Interviewer: The target is an antitoxin from Actinomycetes, or possibly one domain of it, and the binder is a nanobody.

Target sequence: MTISASEARSRFFPLIQQVNDDHVPVRISSKGGDAILMSAEDYDSWQETIYLLRSPANARRLMEAVARDRAGTSEVVKTMDELESLAGDV

Starting nanobody: QVQLVETGGGLVQAGGSLRLSCAASGSAFNIPMMGWFRQAPGKEREFVATINLIDSGTYYADSVKGRFTISRDNGKNMVYLQMHSLKPEDTAIYYCAAIKNVPGKPGKFIYYWGQGTQVTVSS

Where is the site?

Designer: It covers the target's helices from about E41 to A67, a patch around H23, P25 and M38, and the strand from E75 to T79. Every structure and binding effect we discuss is computed, not measured. Numbering runs sequentially along each chain, without an antibody scheme. Replacements are always in the nanobody, and the residues they touch are the target's. Each design is compared with the parent, the best so far.

Interviewer: In CDR2, I54 touches target I50, and Y59 touches P56 and A59. CDR3's Y111 hydrogen-bonds to D69 and V76. Is I54V with Y59W and Y111H a gain or a loss for binding?

Designer: A predicted wash, so the parent stays. V54 keeps I50, and W59 meets A59 and R60. H111 drops those hydrogen bonds but still touches V66, D69 and V76, which may suffice.

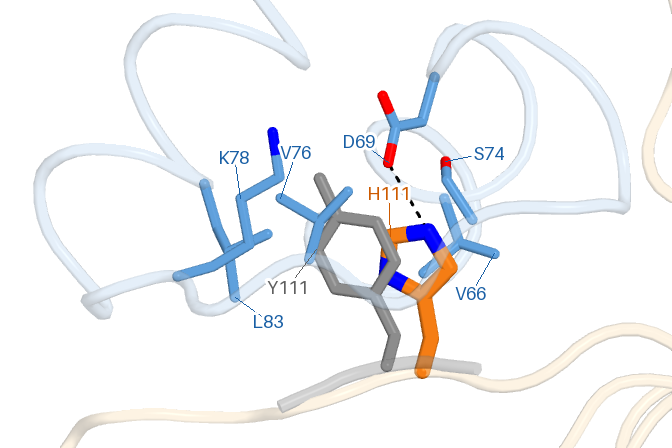
Y111H near target V66, D69 and V76, with the old side chain gray, the new one orange and target residues blue. Only one of the repeated predictions is pictured each time, with dashes for its possible hydrogen bonds; the description keeps to bonds found in a majority of the models.

Interviewer: CDR1's N30 touches target W46. In CDR3, N101 hydrogen-bonds to S45, and G104 grazes E41 and S45. Do N30Y, I54V, N101S and G104Y make a weaker or stronger partner?

Designer: Neither, as modelled. Y30 moves to P25 and M38, S101 hydrogen-bonds to S45 and T49, and Y104 to D44. Nanobody P103 loses H23, perhaps offsetting the additions.

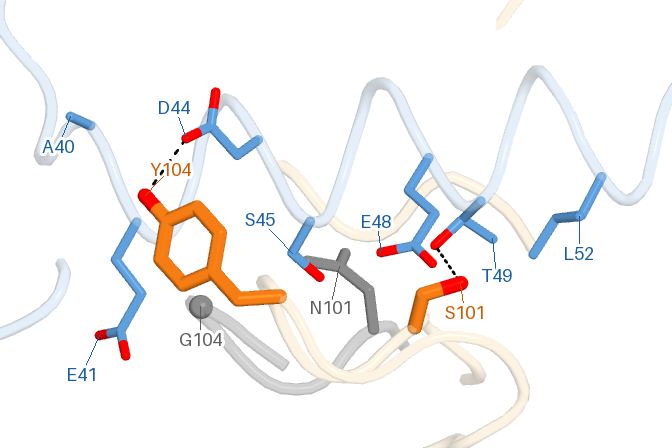
N101S and G104Y near target D44, S45 and T49.

Interviewer: CDR3's I99 rests on target M63, and N101 on T49. Up, down or flat after I99L and N101F?

Designer: Flat, by prediction. L99 switches to L62, and F101 lies against W46 and T49 without the S45 hydrogen bond, seemingly an even trade.

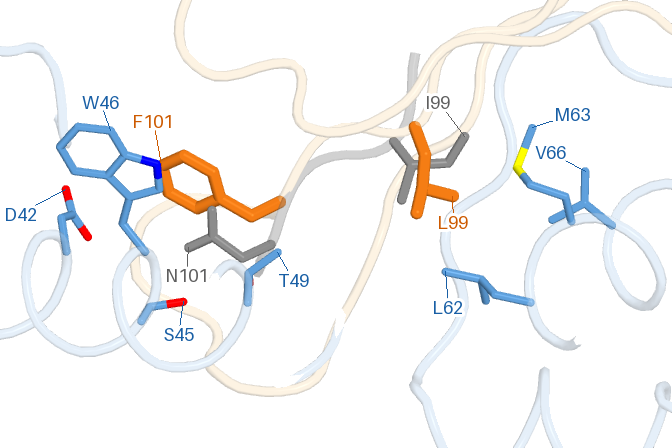
N101F and I99L near target W46, T49, L62 and M63.

Interviewer: CDR3's V102 contacts target S45 and V77, and K108 contacts T79. Is V102I with K108R a gain or a loss?

Designer: Neither is predicted. I102 only brushes S45, and R108 only K78, suggesting the old contacts contribute little.

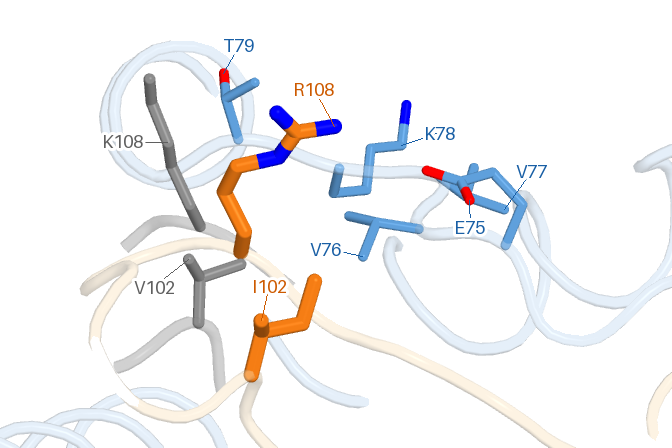
K108R and V102I near target V77, K78 and T79.

Interviewer: CDR1's P32 sits against target T49 and L53, and CDR3's I110 against E75. Weaker or stronger with P32G and I110L?

Designer: Apparently neither, in the prediction. The nanobody's placement is uncertain, so contacts offer no explanation.

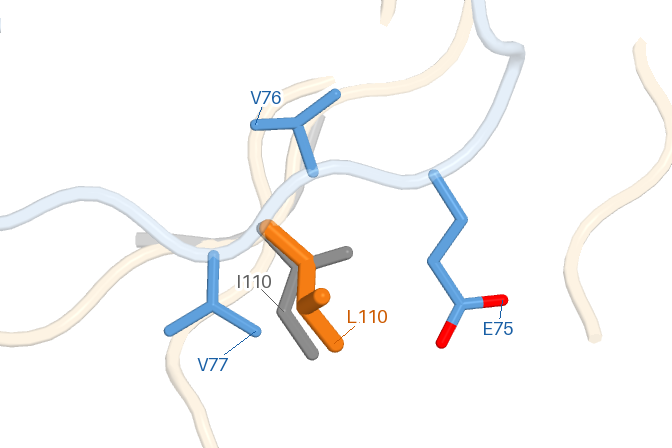
I110L near target E75, V76 and V77.

Interviewer: CDR2's N52 hydrogen-bonds to target L53's backbone. In CDR3, F109 touches L62 and M80, and Y112 touches E75. Up, down or flat after N52I, F109W and Y112S?

Designer: Computed binding is flat. W109 spans T49, L53, L62 and L83, but I52 touches L53 without the hydrogen bond, and S112 hardly reaches E75. These effects may cancel.

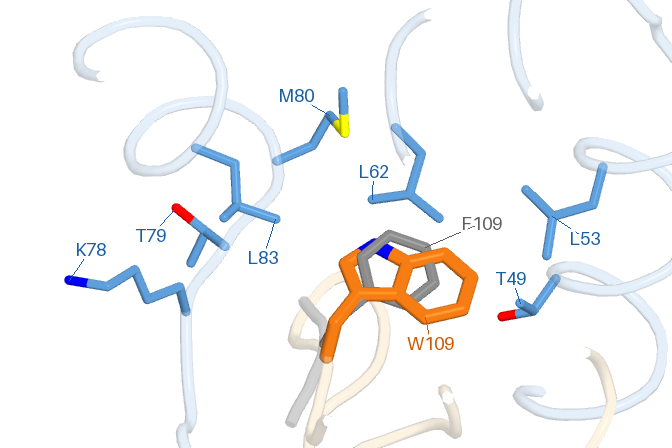
F109W near target T49, L53, L62 and L83.

Interviewer: CDR1's F29 touches target P25, CDR3's P106 grazes E48, and Y111 and Y112 line the target's strand. Gain or loss from F29T, P106L, Y111P and Y112Q?

Designer: A wash, as modelled. T29 and L106 make only glancing contact, and Q112 nothing steady. P111 keeps V66 and V76 but loses its hydrogen bonds, as proline has no donor. Nanobody F109 loses its backbone bond to K78. The contacts don't explain why this is tolerated.

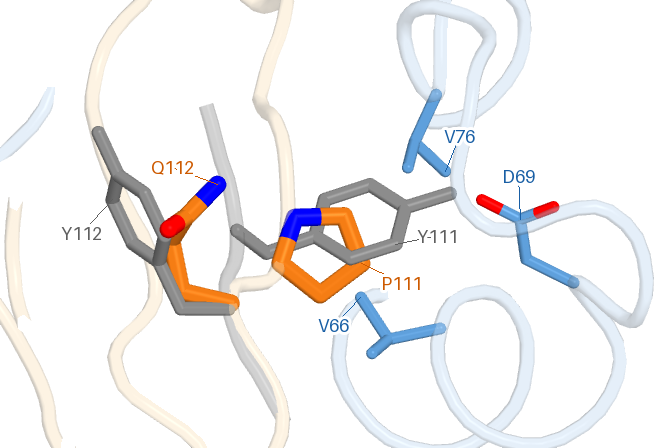
Y111P and Y112Q near target V66, D69 and V76, with the old binder laid onto the new pose.

Interviewer: P32 touches target T49 and L53, CDR3's G107 pairs backbones with M80, and Y112 touches E75. Weaker or stronger with P32E, G107S and Y112V?

Designer: Neither, by prediction, and the binding arrangement is too uncertain to interpret.

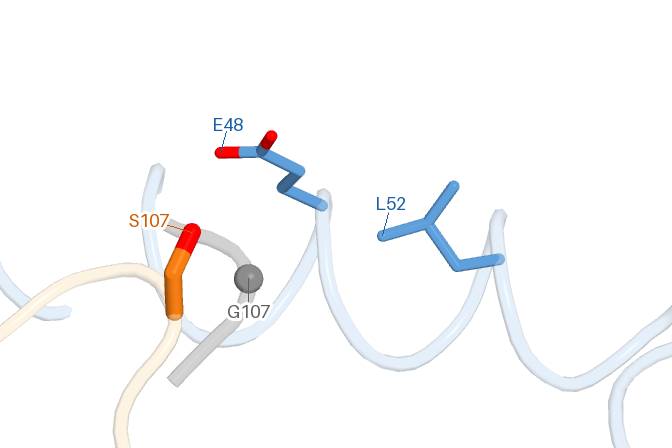
G107S near target E48 and L52.

Interviewer: CDR3's P103 rests on target H23, while P106 skims E48. Up, down or flat after P103I and P106F?

Designer: Predicted flat. Again the nanobody has no dependable position from which to read contacts.

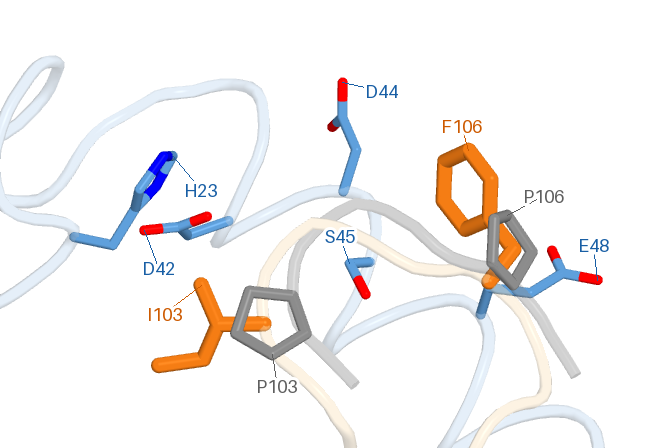
P103I and P106F near target H23, D42, S45 and E48.

Interviewer: N30 touches target W46, I54 touches I50, K108 touches T79, and I110 touches E75. Is N30F with I54W, K108E and I110Y a gain or a loss?

Designer: Seemingly neither, in the model. F30 reaches P25, I36 and W46, W54 adds W46, and Y110 keeps E75. However, E108 only skims the strand, and nanobody E44 loses its salt bridge to R70, possibly cancelling the extra packing.

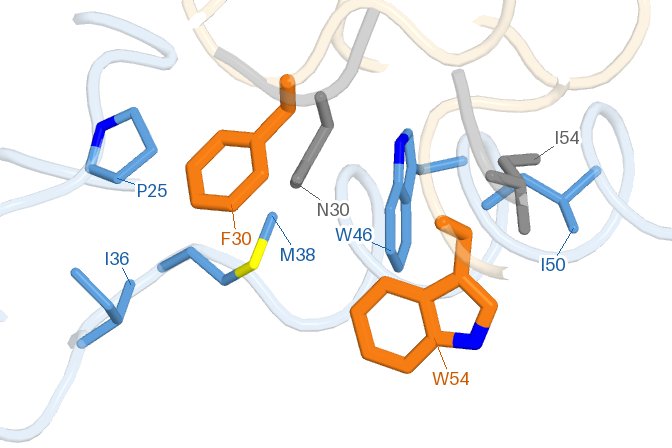
N30F and I54W near target P25, I36, W46 and I50.

Interviewer: N101 contacts target S45 and T49, P103 touches H23, K105 grazes S45, and I110 touches E75. Do N101H, P103F, K105R and I110K, all in CDR3, make a weaker or stronger partner?

Designer: Stronger, the prediction says, and this becomes the parent. H101 hydrogen-bonds to S45 and T49 while lying against W46. F103 spreads across H23, P25, M38, D42 and W46. R105 and K110 make little contact, so the rings probably matter most by covering that partly hydrophobic surface, though neither is tested alone.

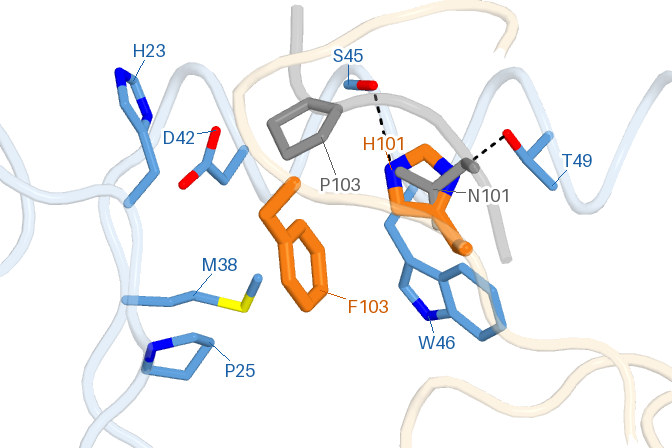
N101H and P103F near target H23, P25, M38, S45, W46 and T49.

Interviewer: With H101 and F103 so placed, G107 now only skims target K78 to M80. Up, down or flat after H101M, F103R and G107Y?

Designer: Down, as computed, so the parent stays. M101 keeps the packing without the hydrogen bonds. R103 holds H23 and forms a salt bridge with E41, but leaves P25, M38 and W46. Y107 meets S45 and E48, and nanobody Y111 loses its D69 bond. A salt bridge may be poor compensation for lost aromatic packing.

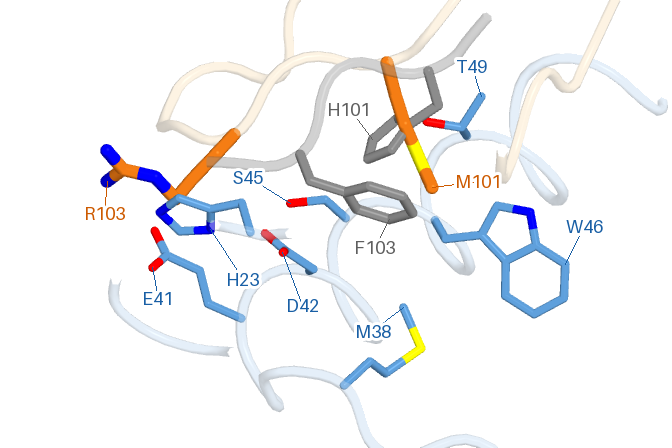
F103R and H101M near target H23, E41, S45 and W46.

Interviewer: In this parent, P32 touches target W46 and L53, and Y59 hydrogen-bonds to R60. Gain or loss from P32V and Y59L?

Designer: A predicted gain, and both carry forward. V32 keeps L53, and L59 sits against target A59 and R60. Nanobody D55 gains a salt bridge to R54, and Y60's backbone bonds to R60, although nanobody K65 brings a like charge near that arginine. CDR2 may simply sit better.

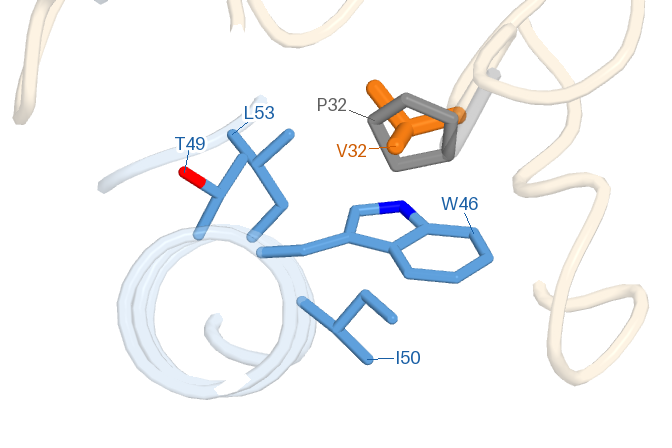
P32V near target W46, T49, I50 and L53.

Interviewer: H101 and F103 both contact target W46, G107 again bonds to M80, and K108 touches V77 and T79. Weaker or stronger with H101P, F103P, G107L and K108R?

Designer: Weaker, as modelled, so none is kept. P101 loses the hydrogen bonds, and P103 leaves P25, M38 and W46. L107 trades M80 for S45 and E48, while R108 stays along the strand. Losing the aromatic rings again seems a likely cause.

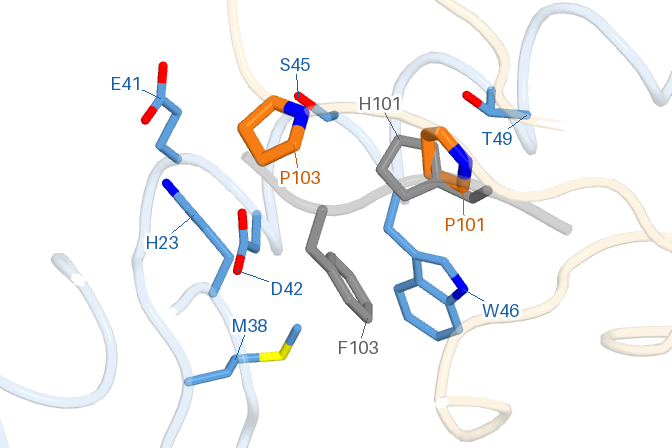
H101P and F103P near target H23, M38, S45, W46 and T49.

Interviewer: L59 touches target A59 and R60. H101 bonds to S45, W46 and T49, G107 to M80, and Y111 to D69. Up, down or flat after L59A, H101Y, G107V and Y111A?

Designer: Flat, by prediction, and the parent stays. Nanobody A59 meets P56, V107 skims the strand, and A111 keeps only V66. Y101 still bonds to S45 and covers W46 and T49, so another polar ring may serve there.

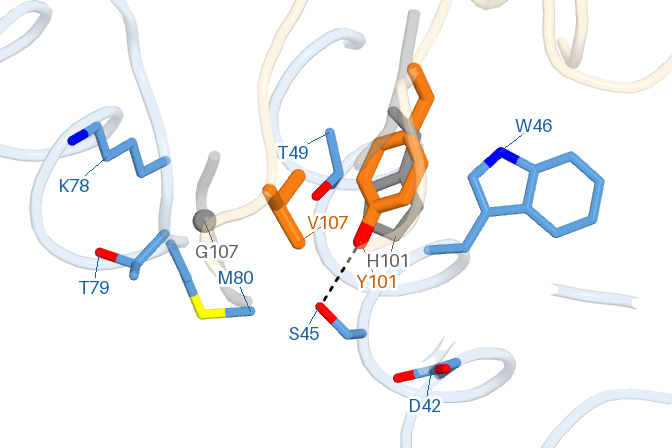
H101Y and G107V near target S45, W46, T49 and K78.

Interviewer: F109 lies against target T49 and L62. Y111 touches V66 and V76 and bonds to D69. Is F109I with Y111H a gain or a loss?

Designer: A computed gain, giving a new parent. I109 keeps T49 and L62 and adds L83, H111 retains the D69 bond, and nanobody R105 gains a salt bridge to E41, though G107 loses its M80 bond. Branched isoleucine may fit those leucines better, but its effect isn't separated from histidine's.

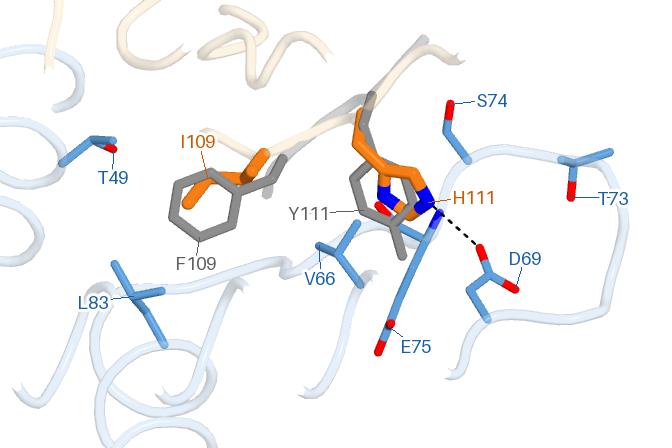
F109I and Y111H near target T49, V66, D69 and L83.

Interviewer: N30 touches target W46, G107 brushes S45 and the strand, and K108 touches V77 and K78. Weaker or stronger with N30S, G107P and K108R?

Designer: Stronger, it appears from the model, and all carry forward. S30 keeps W46, and R108 keeps V77. P107 nestles against S45 and M80 and restores the M80 backbone bond. Proline's rigidity plausibly holds the loop in a suitable shape.

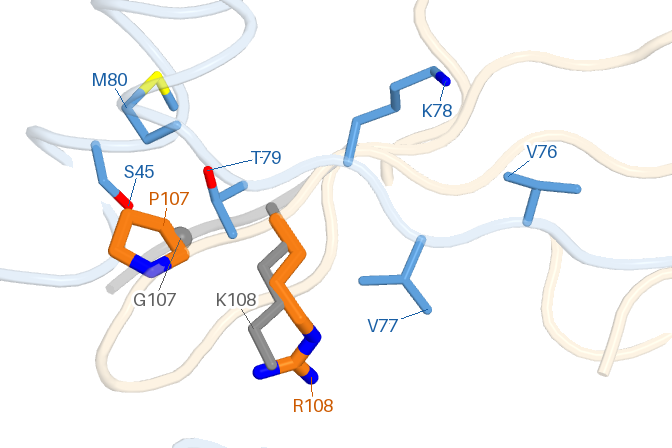
K108R and G107P near target S45, V77 and M80.

Interviewer: N52 now just grazes target L53 and R54, and R108 rests on V77. Up, down or flat after N52D and R108N?

Designer: Far down in predicted binding, so the parent stays. Both positions keep their contacts, while nanobody H111 loses its D69 bond. That hardly explains so large a drop, since earlier designs tolerate losing that bond. Aspartate at 52 might be costly to shield from water, but this is conjecture.

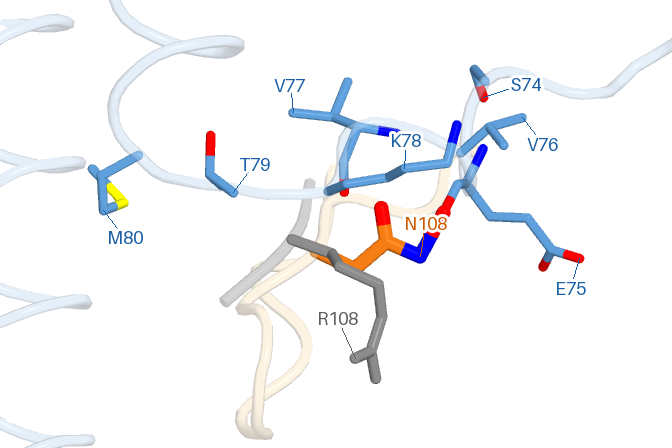
R108N near target E75, V77 and T79.

Interviewer: CDR1's M34 has no lasting target contact, and CDR2's D55 pairs with target R54. Gain or loss from M34I and D55E?

Designer: A predicted wash, and neither is kept. I34 also lacks lasting contact, and E55 preserves the salt bridge, suggesting either acid serves.

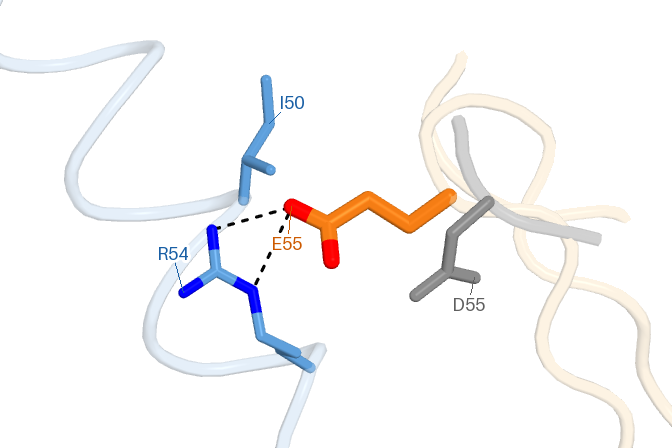
D55E near target I50 and R54.

Interviewer: Which design comes out best overall?

Designer: The one carrying N30S, P32V, Y59L, N101H, P103F, K105R, G107P, K108R, F109I, I110K and Y111H. Its predicted binding is far better than the start's, and its interface is modelled with confidence.

Final sequence: QVQLVETGGGLVQAGGSLRLSCAASGSAFSIVMMGWFRQAPGKEREFVATINLIDSGTLYADSVKGRFTISRDNGKNMVYLQMHSLKPEDTAIYYCAAIKHVFGRPPRIKHYWGQGTQVTVSS

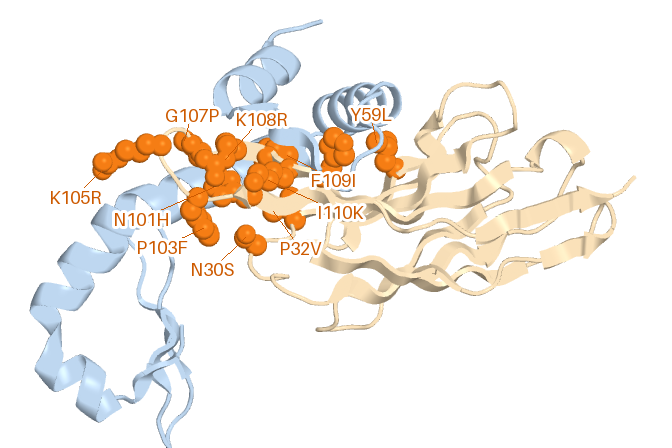
The final complex, with the target pale blue, the binder pale orange and side chains that differ from the start as orange spheres.

Interviewer: What does this target want from a binder?

Designer: The predictions favor an interface led by CDR3, though the replacements come in groups, so individual roles are inferred. They favor a hydrogen-bonding ring at 101 for target S45 and T49, and phenylalanine at 103 for P25, M38 and W46. Further along, they favor proline at 107 against M80, a branched hydrophobic residue at 109 against L83, and histidine at 111 near D69.

Around these, the best design has compact hydrophobic side chains at 32 and 59, with framework F37 and F47 covering target M63. Its charges are complementary: an acid at 55 faces target R54, and bases at 105 and 110 face E41 and E75.

The predictions argue against giving up the aromatic rings at 101 and 103 together, and especially against combining N52D with R108N. Designs with extra aromatic bulk at 30, 54 or 109 show no predicted benefit.